# An antibody Fv against a Thermococcaceae HTH arsR-type domain-containing protein

Target sequence: MEELKEIMKSHILGNPVRLGIMIFLLPRRKAPFSQIQKVLDLTPGNLDSHIRVLERNGLVKTYKVIADRPRTVVEITDFGMEEAKRFLSSLKAVIDGLDL

Starting Fv: VH: DVQLQESGPSLVKPSQTLSLTCSVTGDSITNHFWSWIRKFPGNRLEYMGYVNSSGNAHYNPSLKSRISITRDTSKNQYYLDLNSVTTEDTATYYCANWSGDYWGQGTLVTVSA VL: DIVLTQSPATLSVTPGNSVSLSCRASQSVGNNLHWYQQKSHESPRLLIKFASERESGIPSRFSGSGSGTDFTLSINSVETEDFGMYFCQQSKSVLTTFGGGTKLEIK

Predicted starting complex, target first:
Amino acid sequence: MEELKEIMKSHILGNPVRLGIMIFLLPRRKAPFSQIQKVLDLTPGNLDSHIRVLERNGLVKTYKVIADRPRTVVEITDFGMEEAKRFLSSLKAVIDGLDL
Amino acid sequence: DVQLQESGPSLVKPSQTLSLTCSVTGDSITNHFWSWIRKFPGNRLEYMGYVNSSGNAHYNPSLKSRISITRDTSKNQYYLDLNSVTTEDTATYYCANWSGDYWGQGTLVTVSA
Amino acid sequence: DIVLTQSPATLSVTPGNSVSLSCRASQSVGNNLHWYQQKSHESPRLLIKFASERESGIPSRFSGSGSGTDFTLSINSVETEDFGMYFCQQSKSVLTTFGGGTKLEIK
Repeated sequence: MEELKEIMKSHILGNPVRLGIMIFLLPRRKAPFSQIQKVLDLTPGNLDSHIRVLERNGLVKTYKVIADRPRTVVEITDFGMEEAKRFLSSLKAVIDGLDL
Repeated sequence: DVQLQESGPSLVKPSQTLSLTCSVTGDSITNHFWSWIRKFPGNRLEYMGYVNSSGNAHYNPSLKSRISITRDTSKNQYYLDLNSVTTEDTATYYCANWSGDYWGQGTLVTVSA
Repeated sequence: DIVLTQSPATLSVTPGNSVSLSCRASQSVGNNLHWYQQKSHESPRLLIKFASERESGIPSRFSGSGSGTDFTLSINSVETEDFGMYFCQQSKSVLTTFGGGTKLEIK
């Protein structure tokens, strides 16, 4: 019950797109914006708007790197990793109770 | 534009509970993580804790047995309760979002007999 | 806890001159170091996030540098409105901590 309430109340990490972004970044730590866009099948504007929400809340950061051309990189922060793990632990507890 | 305002008593007696409210306007409190910070006489800042977007709180270990941070999304407010106060809890109390780009004006709370 | 040590405790400066404020962390925080200004009777104001990223609306005379354990806030050509307290804050741990502050005052 407590875990289900936590999931239902999470307006930032409970969003499917933002949760997907955080799950993608957890094992990778960082990724190019274009890779996230391609893997999650998002328009650039849609992805940008979700990244801004995550960045405003300190869950990710963005920066430019120079390789063969300028690239925007999205990186999960230590705070973002902790909050994402907390949310996922609550989800796992609910799922474990469902005998799937 | 997001604005935060603290409210509550300016004077609290030792051993009582200090209770403060932060009222948020300009955005829903579900869109941010929310903190309480206090400034002691002598300009030392102490981070007290935060409540995340699920309503779960995380507290400074030095305060863990005495502190509670909660929220009411229907009122767009979040709260600080600090139990068993002493004169050493005299400080200016601020509400702020976790990222630190929005702060309330601060409220001075004096703990005195 | 990650302890942040700011120096000097007080810095007296004539307007127009440049200054540097130091923040040292007891263990590495990477770039998870942020700078705040607090003027008399005002709330803290975020200046620099992630060691070097100037917050929107902050004048370009403010800049941050450093990584790991040693960080610097630089103010080029100090203006009279810049006097007040300056604090560093780390966010490497979810229980963030603040430095003891540097008071910038008129010489």

The starting Fv sits on a site combining hydrophobic target residues I12, L59 and F79 with charged ones, including E6, R56, K61, D78, E83 and R86. Binder residues carry HC (heavy chain) or LC (light chain), and unprefixed residues are the target's. Numbering is sequential along each chain.

All structures and binding effects here are computed, and none is experimentally tested. Each step modifies the template, the best design so far, and is compared with it.

## Step 1: HC S53F + HC N56T

Predicted binding, given HC S53F + HC N56T, drops sharply. In the template, HC S53 hydrogen-bonds to S10 beside I12, and HC N56 hydrogen-bonds to E6. The variant has no reliable pose. Phenylalanine may crowd the site, or threonine may fall short of E6.

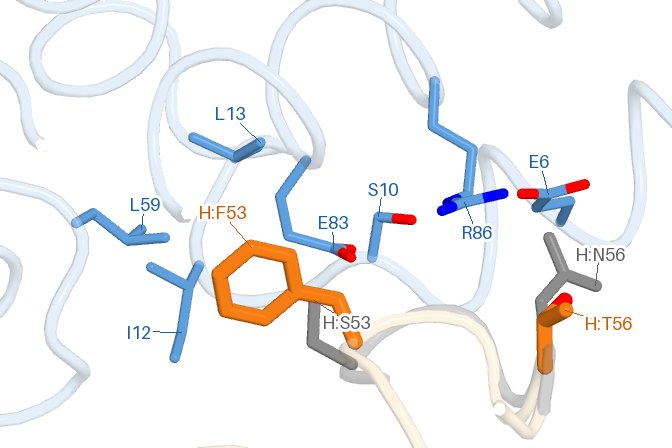
HC S53F + HC N56T near target E6, S10 and I12, with old side chains gray, new ones orange and target residues blue. Throughout, dashed lines are the polar contacts of just the one model drawn; the text counts only contacts that most of the models share.

## Step 2: HC Y50F + LC N32L

HC Y50F + LC N32L greatly impairs predicted binding, leaving the complex uncertain. HC Y50 rests against F79 and hydrogen-bonds to E83 through a hydroxyl that phenylalanine lacks. LC N32 only grazes D78, a poor partner for leucine. Either loss of polarity could be responsible.

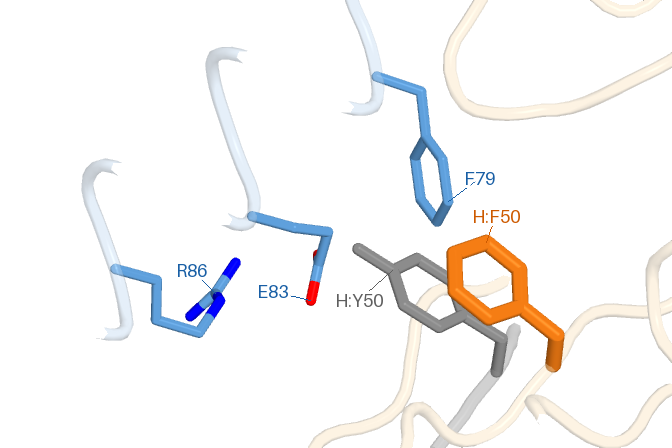
HC Y50F with target F79, E83 and R86.

## Step 3: HC N31V + HC S54E

Flagging HC N31V + HC S54E: predicted to be far looser than the template. HC N31 makes a backbone hydrogen bond with N57, and HC S54 bonds to the backbone of E6. No dependable pose emerges, though glutamate beside the acidic E6 is a plausible liability.

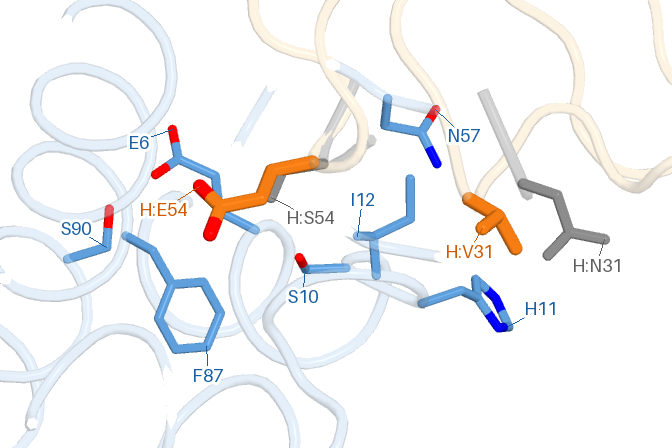
HC N31V + HC S54E overlaid on the template's pose, near target E6, S10, H11 and N57.

## Step 4: HC F33H + LC N32D

Should the binder carry HC F33H + LC N32D, its affinity is expected to fall steeply. HC F33 nestles among I12, L59, F79 and E83, a largely hydrophobic setting less suited to histidine. LC D32 would bring negative charge near D78. The variant's placement is unresolved, and either substitution could be the cause.

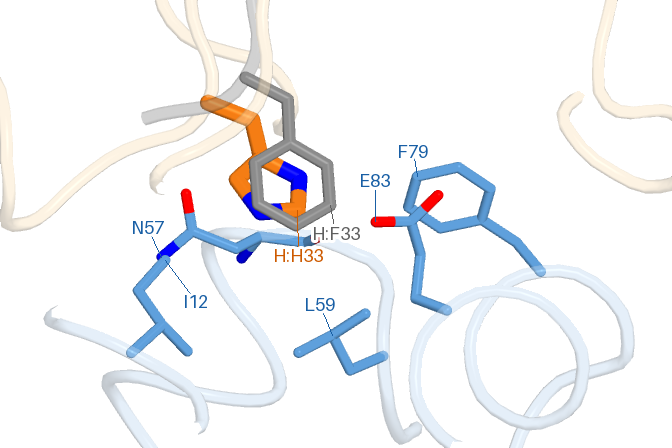
HC F33H among target I12, L59, F79 and E83.

## Step 5: HC F33Y

Predicted binding, given HC F33Y, stays level. Tyrosine keeps I12, F79 and E83, loses L59 and adds a backbone hydrogen bond with N57. Elsewhere, HC S54 gains contact with S10 while HC H58 loses its bond to R86. The trades appear to cancel, and the starting design remains the template.

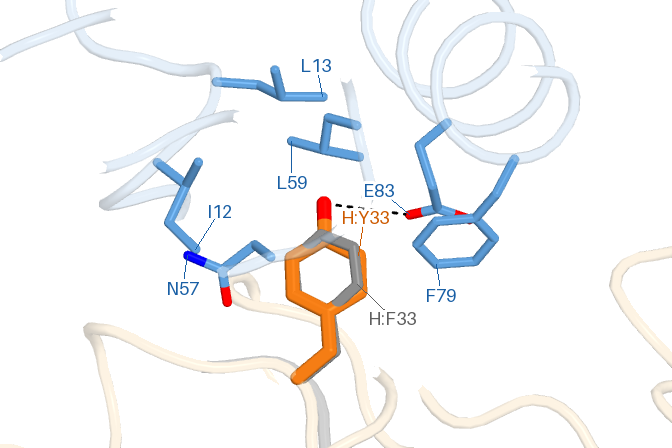
HC F33Y with target I12, N57, L59, F79 and E83.

## Step 6: HC S53R + HC S99L

HC S53R + HC S99L severely weakens modeled binding, and the Fv finds no settled position. Both serines make hydrogen bonds, HC S53 to S10 and HC S99 to the R56 backbone. Leucine has no hydroxyl to offer, and arginine, like phenylalanine in step 1, may be too large at HC 53.

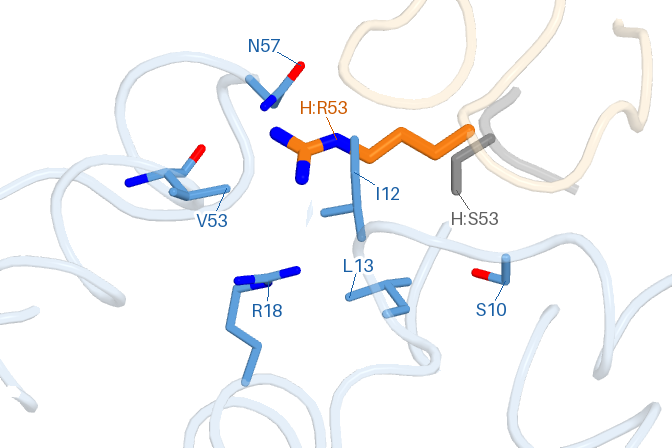
HC S53R overlaid on the template's pose, near target S10, I12 and R18.

## Step 7: HC T30I + HC S54G

Flagging HC T30I + HC S54G: predicted to be tighter than the template. HC I30 lies against H11, as threonine does. HC G54 gives up serine's bond to the E6 backbone and only skims E6, K9 and S10. The contacts do not explain the gain, although glycine may let the loop sit more comfortably. Both substitutions enter the template.

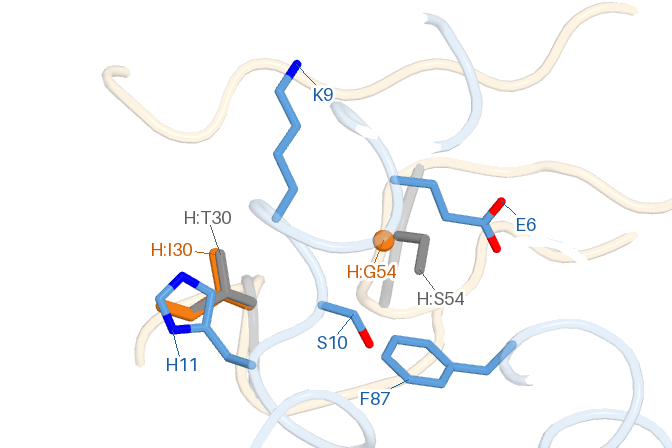
HC T30I + HC S54G near target E6, K9, S10 and H11.

## Step 8: HC F33Y + HC G54T

Should the binder carry HC F33Y + HC G54T, its predicted affinity will fall a long way. No trustworthy pose remains. HC F33Y alone is neutral on the earlier template, so suspicion falls on threonine, whose branched side chain may not fit where HC G54 approaches E6, K9 and S10.

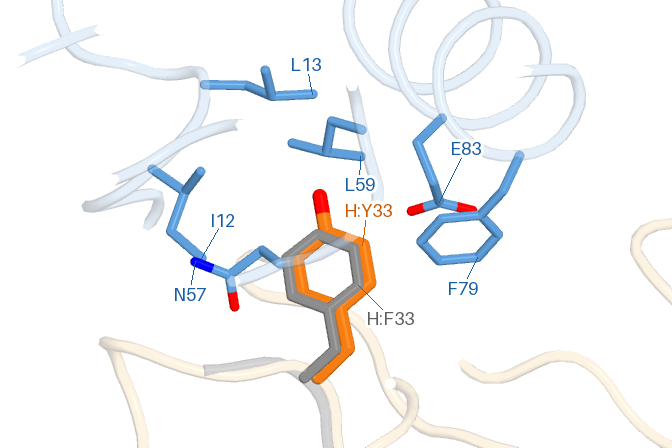
HC F33Y beside target I12, L59, F79 and E83.

## Step 9: HC G54H + HC W98L

Predicted binding, given HC G54H + HC W98L, drops heavily, with no well-defined complex. Histidine adds bulk near E6, K9 and S10, while leucine removes the broad ring that HC W98 lays against F79. Both could contribute.

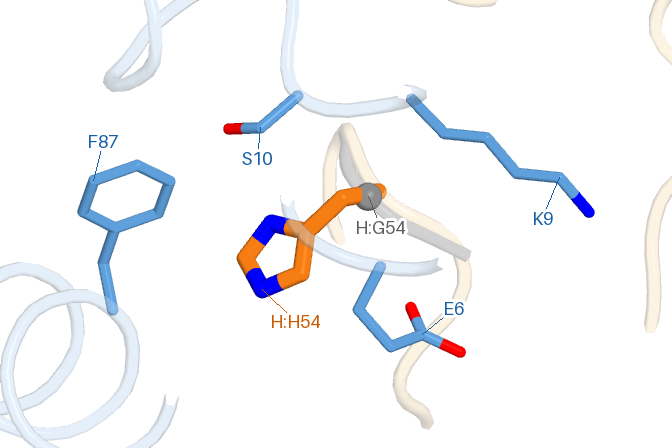
HC G54H near target E6, K9 and S10.

## Step 10: HC W98F

HC W98F impairs predicted binding. Phenylalanine still meets F79, but LC V94 loses its own contact with that residue. The larger tryptophan probably helps both chains close around F79, and it stays in the template.

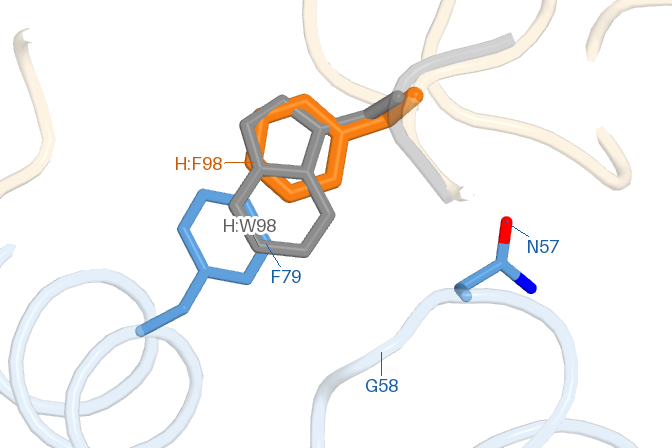
HC W98F with target N57, G58 and F79.

## Step 11: HC I30D

Flagging HC I30D: probably indistinguishable from the template in predicted binding. Aspartate keeps the contact with H11 and adds a hydrogen bond, perhaps offset by the cost of shedding water from its charge. The position seems tolerant, and HC I30 stays.

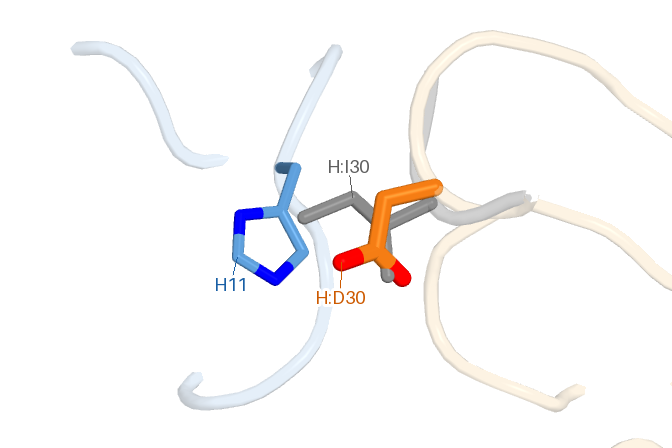
HC I30D beside target H11.

## Step 12: HC H32Y

Should the binder carry HC H32Y, its affinity is expected to rise. Both histidine and tyrosine lie against R56, so no new partner accounts for the gain. Tyrosine's larger, electron-rich ring may suit arginine's long, positively charged side chain better. HC Y32 joins the template.

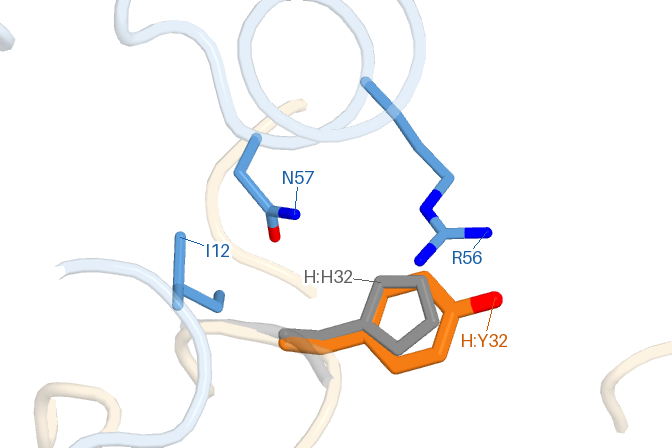
HC H32Y with target I12, R56 and N57.

## Step 13: HC F33Q + HC N52S

Predicted binding, given HC F33Q + HC N52S, drops steeply, and the pose becomes unreliable. Glutamine removes the aromatic ring from among I12, L59, F79 and E83. Serine shortens the side chain through which HC N52 hydrogen-bonds to E83. This step cannot separate their effects.

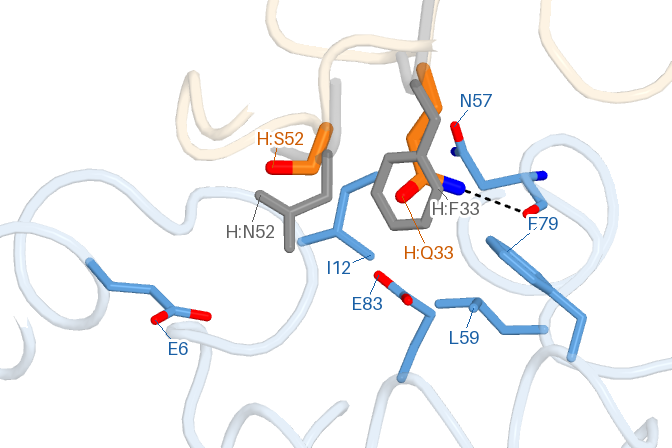
HC F33Q + HC N52S around target I12, L59, F79 and E83.

## Step 14: HC Y32S

HC Y32S greatly reduces predicted binding. Serine loses the R56 contact and only brushes I12 and N57, and a regained bond from HC H58 to R86 does not compensate. With tyrosine ahead of histidine and serine far behind, HC 32 appears to need a broad ring against R56.

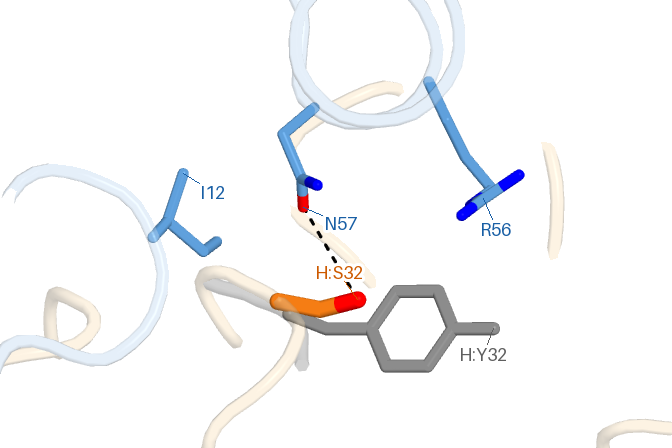
HC Y32S with target I12, R56 and N57.

## Step 15: HC A57V + LC N31D

Flagging HC A57V + LC N31D: likely tighter than the template, as modeled. At LC 31, the hydrogen bond to K61 becomes a salt bridge. HC 57 has no persistent target contact before or after, and HC S53 loses its bond to S10. The charge pairing is the likelier source of the gain, but neither substitution is tested alone. Both carry forward.

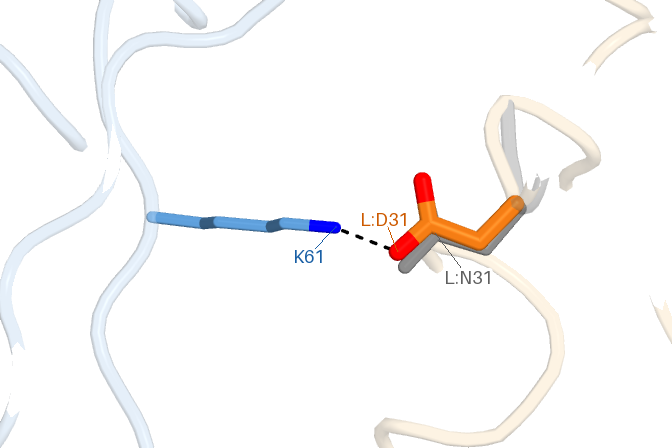
LC N31D beside target K61.

## Step 16: HC F33Y + HC D101E

Should the binder carry HC F33Y + HC D101E, its predicted affinity will hold steady. HC Y33 keeps phenylalanine's contacts and adds a hydrogen bond to E83. HC E101 forms a salt bridge with R56, which the shorter aspartate hardly reaches. HC V57 gains a backbone bond with R86, but HC S99 loses its bond to the G58 backbone. The added polar contacts bring no net gain, and the template is unchanged.

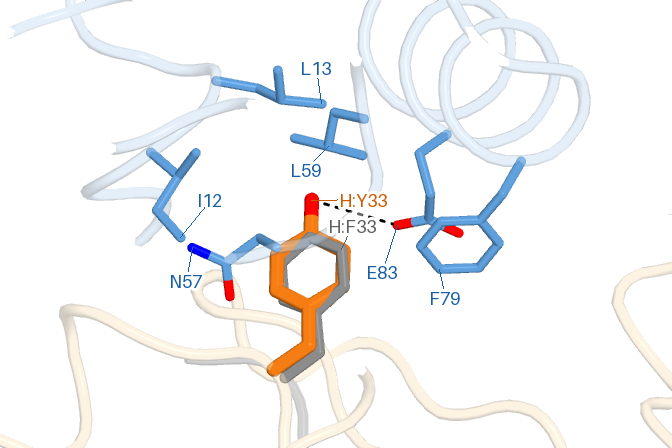
HC F33Y among target I12, N57, L59, F79 and E83.

## Step 17: HC N52S

Predicted binding, given HC N52S, drops. Asparagine hydrogen-bonds to E83, whereas serine scarcely meets it, apparently lacking the reach. Added contact between HC F33 and N57 does not offset this, so HC N52 stays. The loss is smaller than in step 13, suggesting that HC F33Q contributes there, although the templates differ.

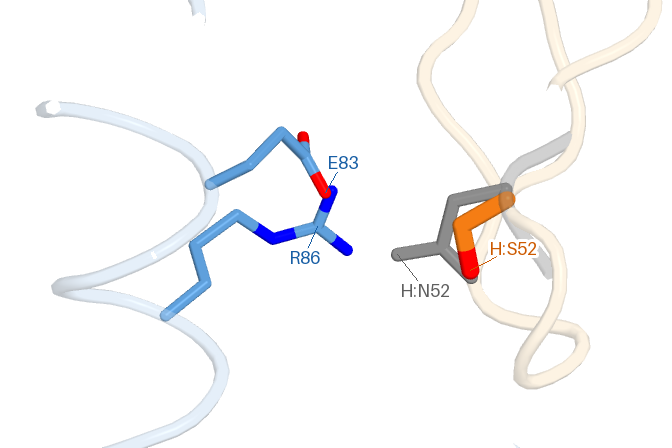
HC N52S with target E83 and R86.

## The resulting design

The best design comes from step 15 and carries HC T30I + HC H32Y + HC S54G + HC A57V + LC N31D. Its predicted binding is far better than the starting Fv's, and its interface is modeled with confidence.

Final Fv: VH: DVQLQESGPSLVKPSQTLSLTCSVTGDSIINYFWSWIRKFPGNRLEYMGYVNSGGNVHYNPSLKSRISITRDTSKNQYYLDLNSVTTEDTATYYCANWSGDYWGQGTLVTVSA VL: DIVLTQSPATLSVTPGNSVSLSCRASQSVGDNLHWYQQKSHESPRLLIKFASERESGIPSRFSGSGSGTDFTLSINSVETEDFGMYFCQQSKSVLTTFGGGTKLEIK

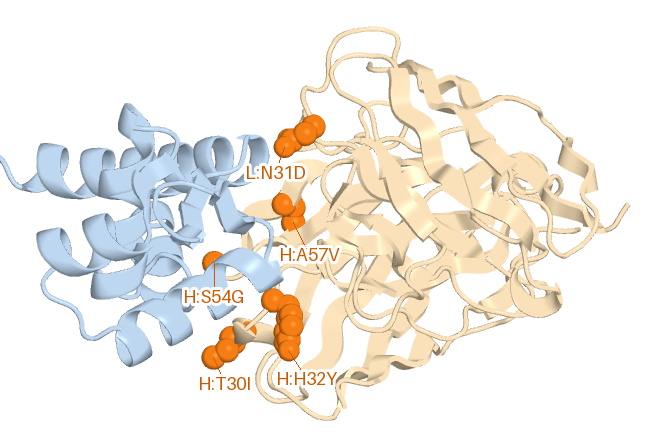
The whole final complex, with the target pale blue, the binder pale orange and side chains that differ from the start as orange spheres.

## What this target wants from a binder

The predictions favor an aromatic center: phenylalanine or tyrosine at HC 33 among I12, L59 and F79, tryptophan at HC 98 against F79, and tyrosine at HC 32 against R56. HC Y50 and LC V94 also flank F79.

Around this center, they favor polar side chains that reach their partners. HC N52 and HC Y50 hydrogen-bond to E83, HC N56 to E6, and HC S99 to the backbone of R56 and G58. LC D31 pairs with K61, and LC K92 with D78. Of these, only HC N52 is probed alone. HC 30, beside H11, accepts isoleucine or aspartate.

The models argue against shrinking HC 32, HC 52 or HC 98. On evidence from paired substitutions only, they also disfavor a polar replacement such as histidine or glutamine at HC 33, and anything larger than serine at HC 53 or HC 54, where the best design has serine and glycine respectively. Extra hydrogen bonds or salt bridges do not by themselves ensure better predicted binding.